Student: The target is a toxin from the Terrabacteria group, with this sequence: MEIFGSARKHGIADLDIAHAVDHAMAAGEQDDGKVVYLGPDRAGNMLEVVSVLRDDGTEIVIHAMWMRRIYETYLPDKGDTDG

The starting antibody Fv is: VH: EVQLVESGGGLVKPGGSLRLSCAASGFDFFFYIMHWVRQTPEKRLEWVATILTFFDTKYFPDSVKGRFTISRDNAKNSLYLQMNSLRAEDTAVYYCARDDYDDSYYNFEEMDVWGQGTTVTVSS VL: DIVMTQTPLSLSVTPGQPASISCKSSQRLLKSNGYILLNWYLQKPGQSPQLLIYYASNRFSGVPDRFSGSGSGTDFTLKISRVEAEDVGVYYCMQDLNPLYTFGGGTKVEIK

Predicted structure:
């Protein structure tokens, strides 16, 4: 997994980005080969992470920030219970 | 320059259908939540649809739910509103609007850029 | 739906004088992150709406400091400290309790 400079513009650390991808609570492939992950950083804060898959199978993270509140609907009920 | 340009408005009879388009330019359309908002002849503003960029989730008020659908084509930087079973009260100027996310470290959402609007008239 | 009620319906203001617009919501506009989900828009003659104030009191980029927003709970106010000719138009408040947005009825501001 590579992380591009565009993914760092919101100040999320590389290890927190990797943690959110590895522990994603929701994930899905989008149009044009992008993959979206909704997952916690190492402190439990929810992130949204977008990656692109290259032809050689390399995953490149192009976007990472604190998850926008409207995406809370995709999280499992446990998040709502702790709310 | 960030721009949104609506098209597809016109005159249609009650019960008819119309498809509106919104062409986006000057920003990375994929990352933006998009809306349709209409302005009635009385100058009231009414939200009519929202589409998220991730996971194809759509929201509508009860007044249009089941009659309108919203879609996006990220490869074409385009937003659409399909309007069916049109009624006289749907007569309005229809705007597309984007939700700002790039200017916020607080991850807030608001309609920061609007198009010029396209006019829909539903009349016998 | 959350009903947003604006007063007055119109203002006629001498240039350089202050203006004040009230917006009242049918329920509280506070969200879990502590932000007040109330925005203000201006629609100048012949233009589409433009954002002025977000989260009740924050000026959007490029908005002059003569515009200020305040309020909490259900009562909100937009103030223009000194009205200028370019401030004419219709002002709308909007509640942003996603995904069910509603707008106030608008307040028309004119210059005498």
């Amino acid at each position: 997994m590579e992380i591009f400079g565009s993914a760092r513009k919101h100040g999320i650390a590389d290890l927190d980005i990797a943690h959110a991808v590895d522990h994603a609570m929701a994930a899905g492939e989008q149009d044009d080969g992008k993959v979206v992950y909704l997952g916690p950083d190492r402190a439990g804060n929810m992130l949204e992470v977008v990656s692109v898959l290259r032809d050689d199978g390399t995953e490149i993270v192009i976007h990472a920030m604190w998850m926008r509140r409207i995406y809370e609907t995709y999280l499992p009920d446990k998040g709502d219970t702790d709310g | 320059e960030v721009q949104l340009v609506e098209s597809g408005g016109g005159l249609v009879k009650p019960g008819g259908s119309l498809r509106l388009s919104c062409a986006a330019s000057g920003f990375d359309f994929f990352f933006y939540i998009m809306h349709w908002v209409r302005q009635t002849p009385e100058k009231r503003l009414e939200w009519v649809a929202t589409i998220l960029t991730f996971f194809d989730t759509k929201y509508f008020p009860d007044s249009v739910k089941g009659r309108f659908t919203i879609s996006r084509d990220n490869a074409k930087n385009s937003l659409y509103l399909q309007m069916n079973s049109l009624r006289a009260e749907d007569t309005a100027v229809y705007y597309c609007a984007r939700d700002d996310y790039d200017d916020s470290y607080y991850n807030f959402e608001e309609m920061d850029v609007w198009g010029q609007g396209t006019t829909v008239t539903v009349s016998s | 739906d959350i009903v947003m009620t604006q007063t007055p319906l119109s203002l006629s203001v001498t240039p350089g004088q202050p203006a004040s617009i009230s917006c009242k919501s049918s329920q509280r506009l506070l969200k879990s992150n502590g932000y007040i989900l109330l925005n203000w828009y201006l629609q100048k003659p012949g233009q589409s709406p433009q954002l002025l104030i977000y989260y009740a009191s924050n000026r959007f980029s490029g908005v002059p400091d003569r515009f200020s927003g305040s309020g909490s709970g259900t009562d909100f106010t937009l103030k223009i400290s000194r009205v200028e000719a370019e401030d004419v138009g219709v002002y709308y408040c909007m509640q942003d309790l996603n995904p069910l947005y509603t707008f106030g009825g608008g307040t028309k501001v004119e210059i005498k």

All structures and outcomes discussed here are a model's predictions, plausible but not confirmed by measurement.

Numbering each chain sequentially, with H: and L: for the antibody and no prefix for the target, what do H:Thr53 to Val and H:Phe54 to Ile do?

Tutor: They are expected to hurt. H:Val53 keeps the backbone hydrogen bond to Tyr71. H:Ile54 still meets Val36 and Tyr71, but loses phenylalanine's contacts with Glu48 and Val50 and its backbone bond to Tyr71. Isoleucine may be too small for this site. The starting design remains the baseline.

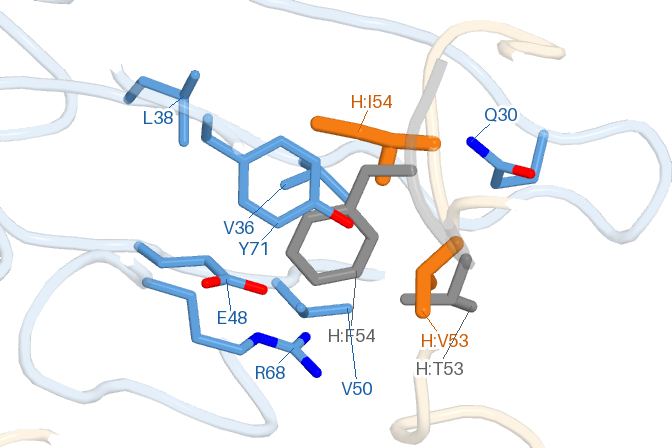
H:Phe54 to Ile and H:Thr53 to Val near Val36, Glu48 and Tyr71, with old side chains gray, new ones orange and target residues blue. Here and below, any dashes link polar atoms that lie close in one sampled model; the description keeps to bonds found in a majority of the models.

Student: What about H:Phe30 to Met with H:Phe55 to Tyr?

Tutor: The calculation strongly disfavors this candidate. In the baseline, H:Phe30 lies against Lys34 and Val50, and H:Phe55 against Ala27, Val36, Leu38 and Tyr74. The mutant cannot be placed reliably, so there are no new contacts to explain the result.

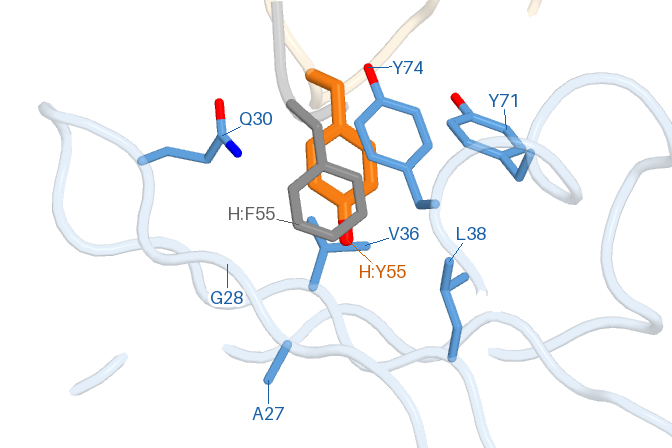
H:Phe55 to Tyr beside Ala27, Val36, Leu38 and Tyr74.

Student: And H:Phe31 to Asn, H:Phe54 to Ile and H:Glu109 to Trp?

Tutor: These are predicted to be very harmful. They remove two rings that touch Val50, along with H:Glu109's salt bridge to Arg69. Losing both nonpolar surface and a charge pair is a plausible cause, though the new arrangement is uncertain.

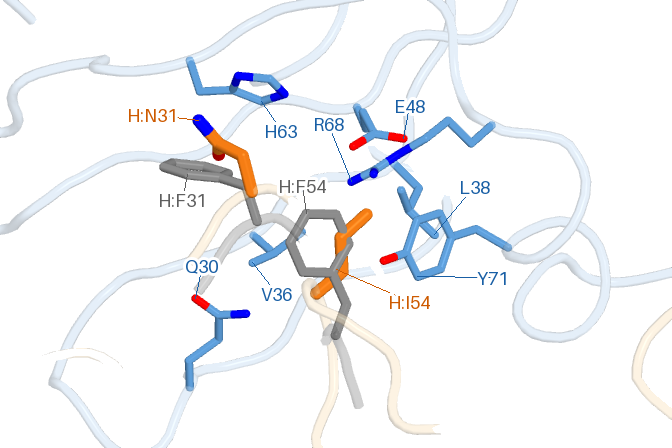
H:Phe54 to Ile and H:Phe31 to Asn near Val36, His63 and Tyr71.

Student: How do H:Ile33 to Asn, H:Phe54 to Val and H:Tyr59 to Leu fare?

Tutor: They are disfavored by the calculation. H:Asn33 turns a marginal contact with Tyr71 into a hydrogen bond, but H:Val54 falls short of Glu48 and Val50, and H:Leu59 only grazes Ile70, where tyrosine rests. The new bond apparently cannot repay the lost packing.

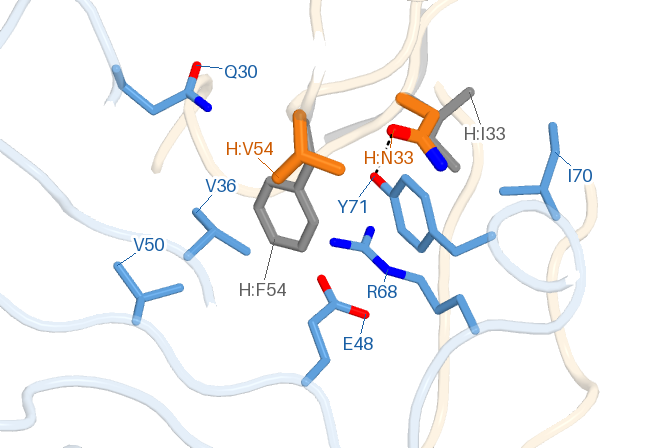
H:Phe54 to Val and H:Ile33 to Asn among Val36, Val50, Ile70 and Tyr71.

Student: What happens with H:Phe31 to Ser, H:Phe55 to Gly and H:Ser104 to Gly?

Tutor: This is expected to hurt badly. It strips away the ring against Val50 and His63 and the ring against Val36, Leu38 and Tyr74, while H:Ser104 has no consistent contact to lose. Glycines may also loosen the loops, but no dependable structure emerges to show it.

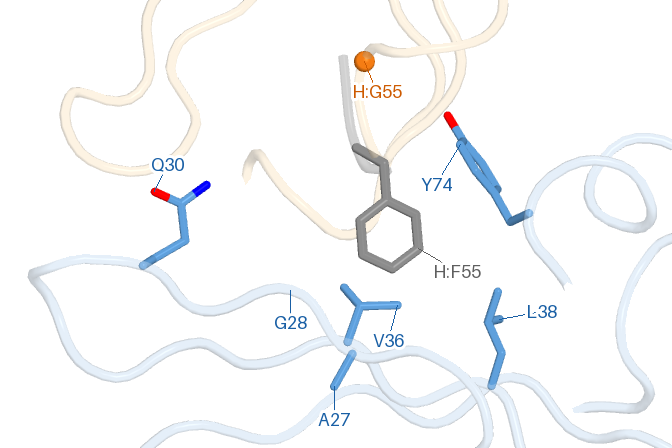
H:Phe55 to Gly beside Val36, Leu38 and Tyr74.

Student: What comes of H:Ile33 to Phe with H:Phe55 to Val?

Tutor: Together they are predicted to be harmful. H:Phe33 settles against Arg68, Ile70 and Tyr71, which isoleucine only skims. H:Val55, however, trades the ring's contacts with Ala27, Val36, Leu38 and Tyr74 for one with Gly28, and H:Asp102 loses its salt bridge to Lys9. Added bulk at one site does not seem to offset these losses.

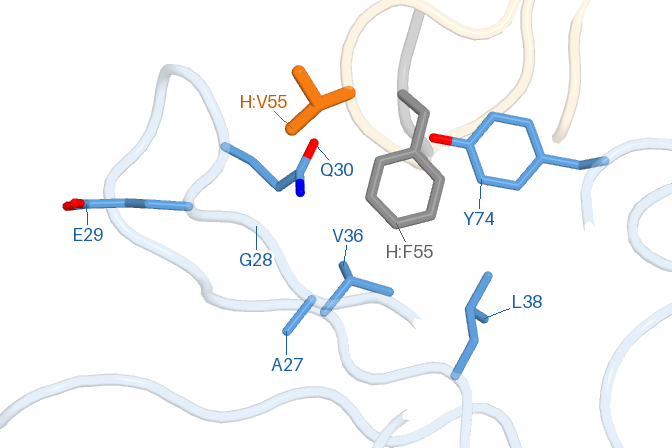
H:Phe55 to Val near Gly28, Val36, Leu38 and Tyr74.

Student: What of H:Phe54 to Asn with H:Tyr59 to Phe?

Tutor: The pair is strongly disfavored by the calculation. H:Tyr59, next to Ile70, loses only a hydroxyl, whereas a small polar amide replaces the ring among Val36, Val50 and Tyr71. The latter seems the likelier cause, but the modelled complex is too uncertain to tell.

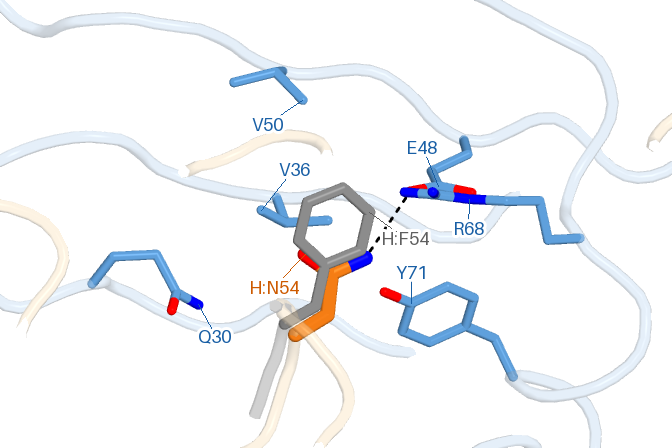
H:Phe54 to Asn among Val36, Glu48, Val50 and Tyr71.

Student: How about H:Phe31 to Tyr, H:Phe54 to Tyr and L:Lys31 to Leu?

Tutor: This candidate is predicted to be helpful and becomes the baseline. H:Tyr31 preserves the contacts with Val50, His63 and Arg68. H:Tyr54 keeps the ring's packing and adds hydrogen bonds to Glu48 and Arg68, while its backbone bond shifts from Tyr71 to Gln30. L:Leu31 gives up lysine's contact with Arg69. Tyrosine at H:54 plausibly suits a nonpolar site with a charged rim, although no mutation can be credited alone.

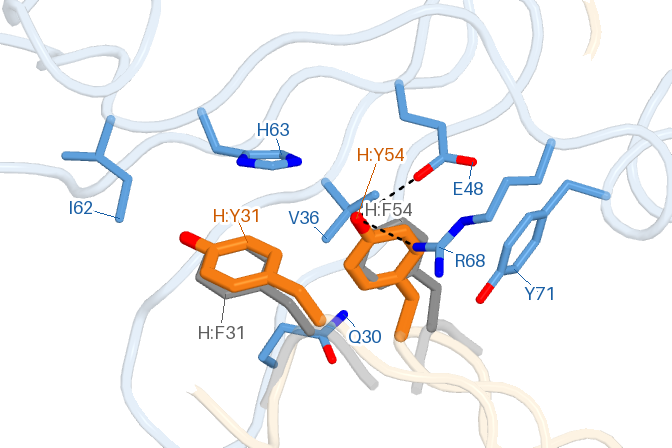
H:Phe54 to Tyr and H:Phe31 to Tyr near Glu48, His63, Arg68 and Tyr71.

Student: What do H:Ile33 to Glu and H:Leu52 to Val do?

Tutor: They are expected to hurt. H:Glu33 touches Ile70 instead of Arg68 and Tyr71, and forms no salt bridge with the arginine. The shorter H:Val52 retains Ile70 and Tyr71 but loses Tyr74. An unpaired charge beside a nonpolar residue may be costly, as may the thinner packing.

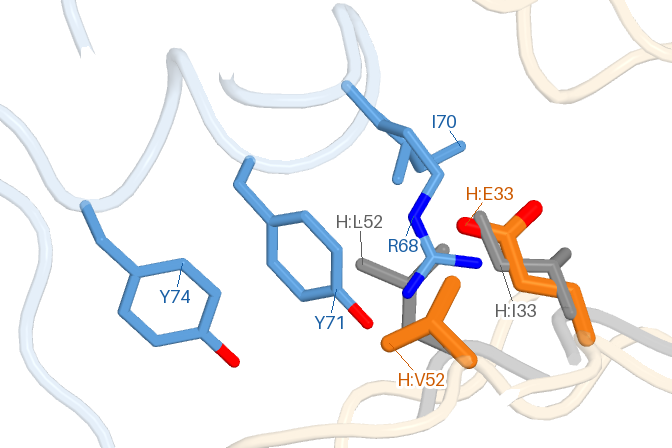
H:Ile33 to Glu and H:Leu52 to Val beside Arg68, Ile70, Tyr71 and Tyr74.

Student: And H:Thr53 to Ala with H:Tyr101 to Leu?

Tutor: The calculation favors them, so both enter the baseline. H:Ala53 keeps the bond to Tyr71, which needs only its backbone. H:Leu101, in the third heavy-chain loop, stays against Met65 and Arg68 but lacks tyrosine's contact with His10. The smaller side chains appear sufficient, though the contacts do not explain the gain.

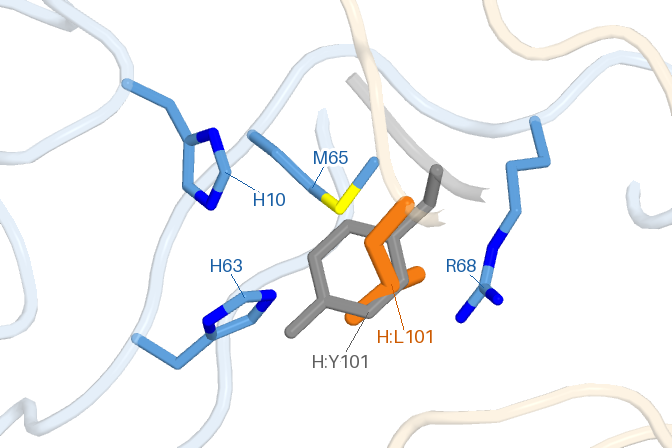
H:Tyr101 to Leu near His10, Met65 and Arg68.

Student: How do H:Tyr31 to Leu, H:Leu52 to Val and H:Asn107 to Ile fare?

Tutor: The combination is predicted to be harmful. H:Leu31 holds on to His63 and Arg68, but both it and neighboring H:Phe30 lose Val50. H:Val52 still meets Ile70 and Tyr71, and H:Ile107 lies against Arg69 instead of Arg68. Poorer coverage of Val50 is one possible reason.

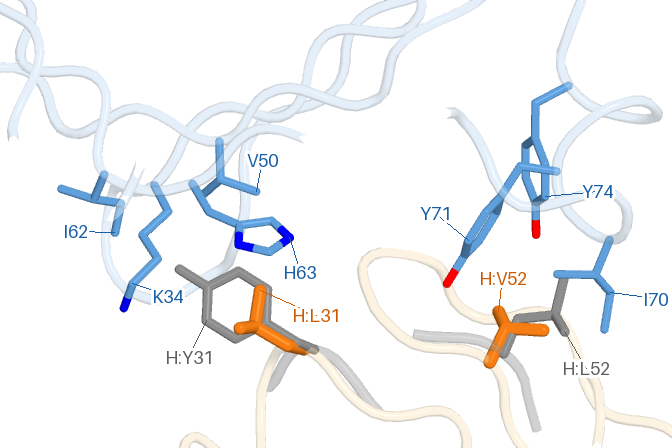
H:Tyr31 to Leu and H:Leu52 to Val near Val50, His63, Ile70 and Tyr71.

Student: What about H:Tyr31 to Asp, H:Leu52 to Phe and L:Leu31 to Trp?

Tutor: These are expected to hurt considerably. H:Asp31 keeps the backbone bond to Arg68 but loses the packing against Val50 and His63. The larger H:Phe52 adds Tyr74, and L:Trp31 adds Glu72 to its Arg69 contact, while H:Tyr59 parts from Ile70. A short acid probably substitutes poorly for a ring, and the extra bulk may disturb its neighbors.

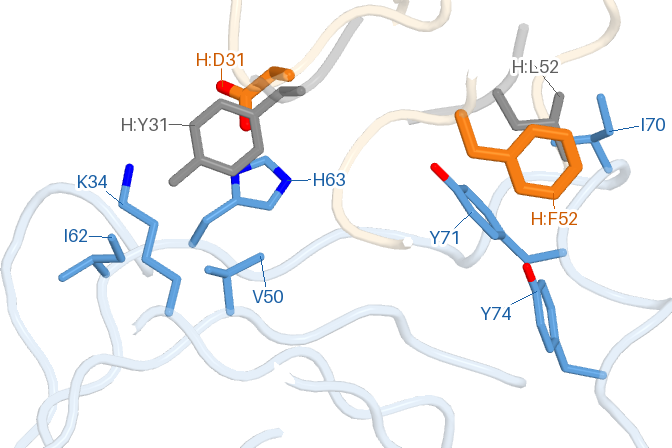
H:Tyr31 to Asp and H:Leu52 to Phe near Val50, His63, Ile70 and Tyr74.

Student: What happens with H:Leu52 to Trp and H:Tyr54 to Phe?

Tutor: The calculation disfavors this heavily. H:Phe54 packs as tyrosine does but, lacking the hydroxyl, loses the hydrogen bonds to Glu48 and Arg68. H:Trp52 reaches Tyr74, yet H:Tyr59 loses Ile70 and H:Ile33 loses Arg68, just as with phenylalanine at H:52. Both the missing hydroxyl and crowding could contribute.

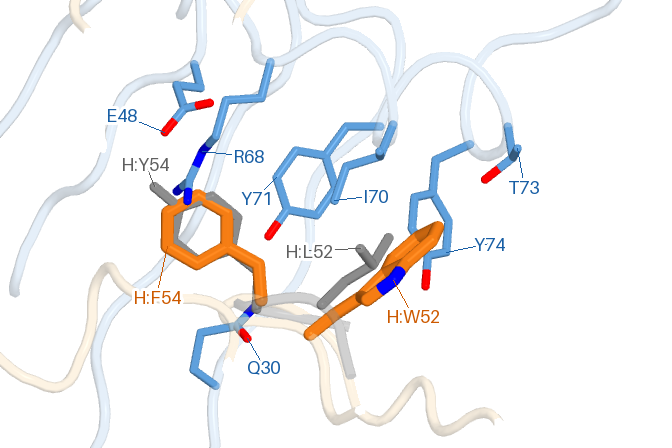
H:Tyr54 to Phe and H:Leu52 to Trp among Glu48, Arg68, Ile70 and Tyr74.

Student: And H:Ala53 to Leu with L:Asn98 to Met?

Tutor: They are predicted to be very harmful. H:Leu53 adds side-chain packing to its backbone bond with Tyr71, and L:Met98 rests on Arg69, whereas asparagine only brushes Ile70. But H:Tyr54 loses its bonds to Gln30 and Arg68, suggesting that a bulky neighbor may nudge it out of place.

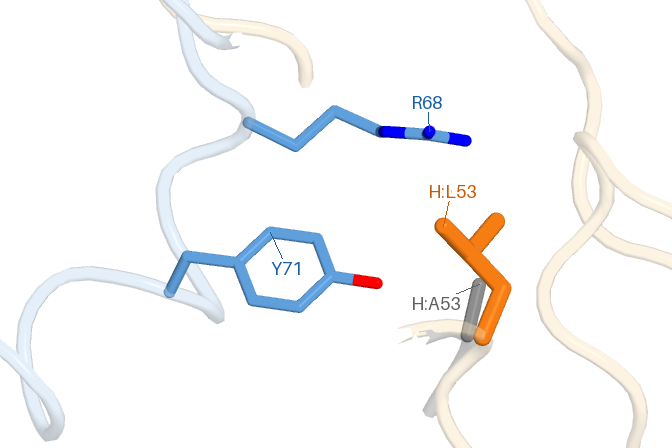
H:Ala53 to Leu beside Arg68 and Tyr71.

Student: How about H:Phe55 to Met with H:Asp56 to Tyr?

Tutor: This is predicted to be harmless but no real gain, so the baseline stays. H:Met55 retains Tyr74 while losing Val36, Leu38 and Tyr71, and H:Tyr56, like aspartate, hardly reaches the target. The contacts do not explain why the lost packing is tolerated.

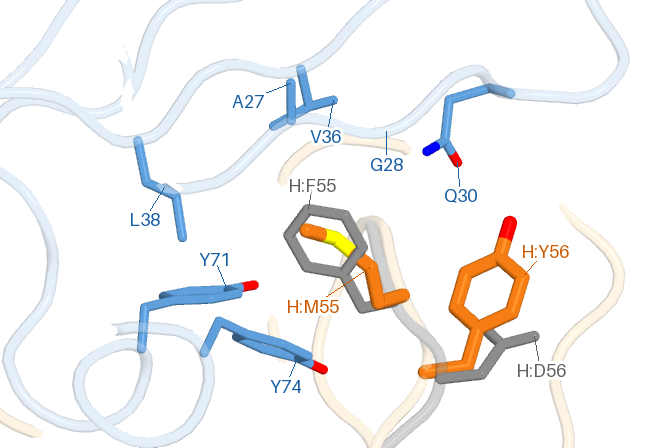
H:Phe55 to Met and H:Asp56 to Tyr near Gln30, Val36, Leu38 and Tyr74.

Student: What do H:Asp56 to Pro and H:Asn107 to Gln do?

Tutor: They are expected to help, and this candidate becomes the baseline. H:Pro56 remains at the fringe, by Tyr74. H:Gln107 exchanges packing against Arg68 for a hydrogen bond between its backbone and that of Arg69. Nearby, H:Thr57 gains packing with Tyr74, H:Tyr105 with Asn45 and H:Tyr106 with Glu72. The benefit may come from loop shapes that seat these neighbors better.

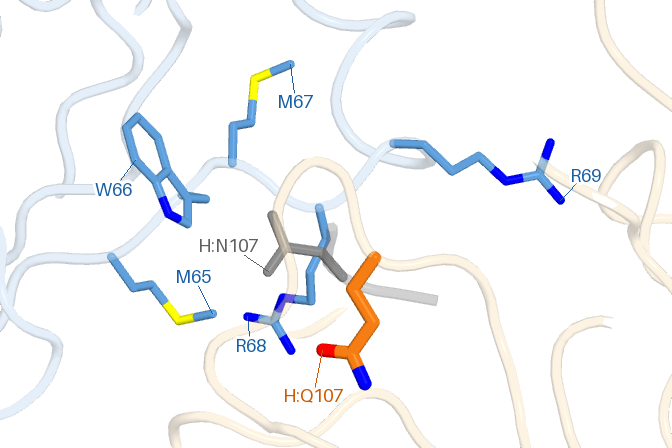
H:Asn107 to Gln beside Trp66, Met67, Arg68 and Arg69.

Student: What comes of H:Phe30 to Gln with H:Asp102 to Tyr?

Tutor: It is strongly disfavored by the calculation. H:Gln30 offers a hydrogen bond to Lys34 in place of the ring's packing with Gln30, Lys34 and Val50. H:Tyr102 spreads over Met65 through Arg68, where aspartate only skims Met65, but H:Leu101 loses Arg68 and H:Phe55 loses Leu38. The new contacts seem a poor exchange for the established ones.

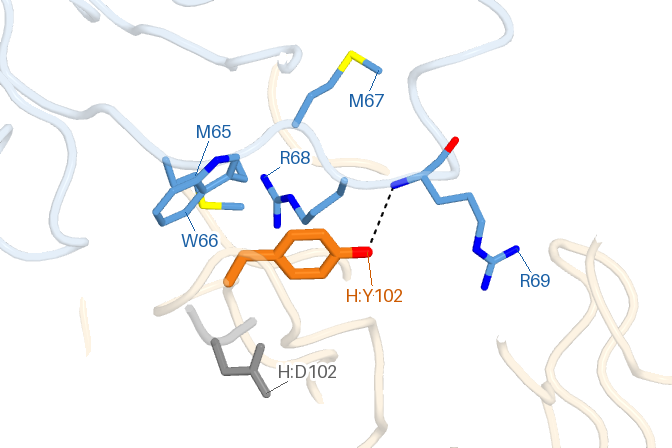
H:Asp102 to Tyr beside Met65, Trp66, Met67 and Arg68.

Student: And H:Leu52 to Pro with H:Asp102 to Tyr?

Tutor: That is expected to hurt. H:Pro52 keeps Tyr71 but loses Ile70, and may distort its loop. H:Tyr102 meets Met65 and Arg68 and bonds to His10 through its backbone, while H:Thr57 loses its packing with Tyr74 and H:Tyr106 with Glu72. Either mutation could be responsible.

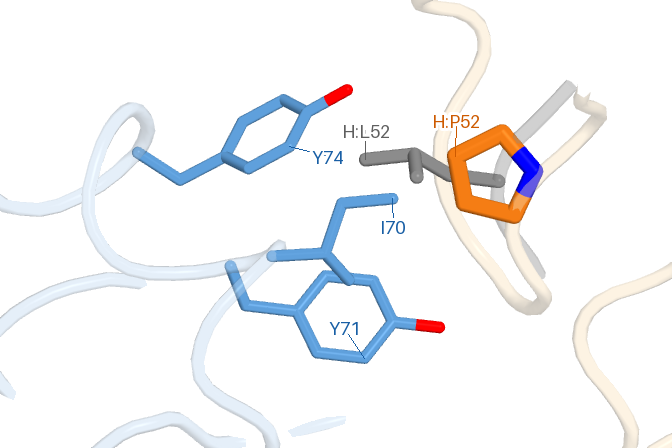
H:Leu52 to Pro near Ile70, Tyr71 and Tyr74.

Student: Which design comes out best overall?

Tutor: The baseline that carries H:Phe31 to Tyr, H:Thr53 to Ala, H:Phe54 to Tyr, H:Asp56 to Pro, H:Tyr101 to Leu, H:Asn107 to Gln and L:Lys31 to Leu. The calculation favors it by a wide margin over the start and models its interface confidently. Its sequence is: VH: EVQLVESGGGLVKPGGSLRLSCAASGFDFFYYIMHWVRQTPEKRLEWVATILAYFPTKYFPDSVKGRFTISRDNAKNSLYLQMNSLRAEDTAVYYCARDDLDDSYYQFEEMDVWGQGTTVTVSS VL: DIVMTQTPLSLSVTPGQPASISCKSSQRLLLSNGYILLNWYLQKPGQSPQLLIYYASNRFSGVPDRFSGSGSGTDFTLKISRVEAEDVGVYYCMQDLNPLYTFGGGTKVEIK

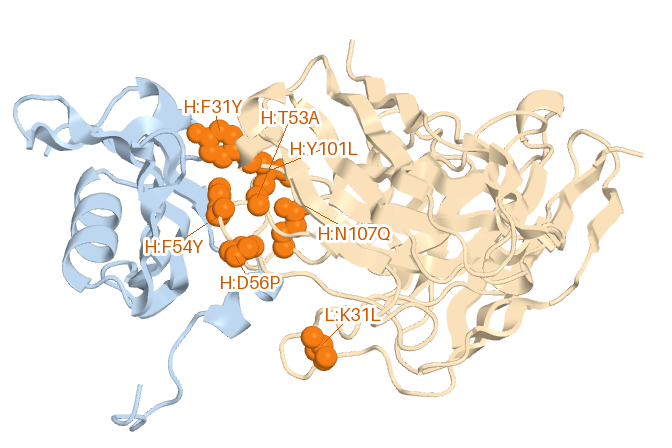
The whole final complex, with the target pale blue, the binder pale orange and side chains that differ from the start as orange spheres.

Student: So what does this target want from a binder?

Tutor: The predictions favor aromatic rings over the target's strands: H:Phe30 and H:Tyr31 around Val50, H:Phe55 by Val36 and Leu38, and H:Tyr54, which combines packing with hydrogen bonds to Glu48 and Arg68. Every candidate that removes one of these rings is disfavored, except the one pairing H:Met55 with H:Tyr56.

Against the helix bearing Ile70 and Tyr71, they favor a medium-sized leucine at H:52, a small alanine at H:53, and keeping H:Ile33 and H:Tyr59. The acidic H:Glu109 pairs with Arg69, leucine suffices at H:101 beside Met65, and H:Pro56 with H:Gln107 may help shape the loops.

They argue against small or charged replacements for the rings, extra bulk at H:52 or H:53, and new contacts gained at the expense of existing packing. Since every candidate combines mutations, each preference for a single position remains an inference.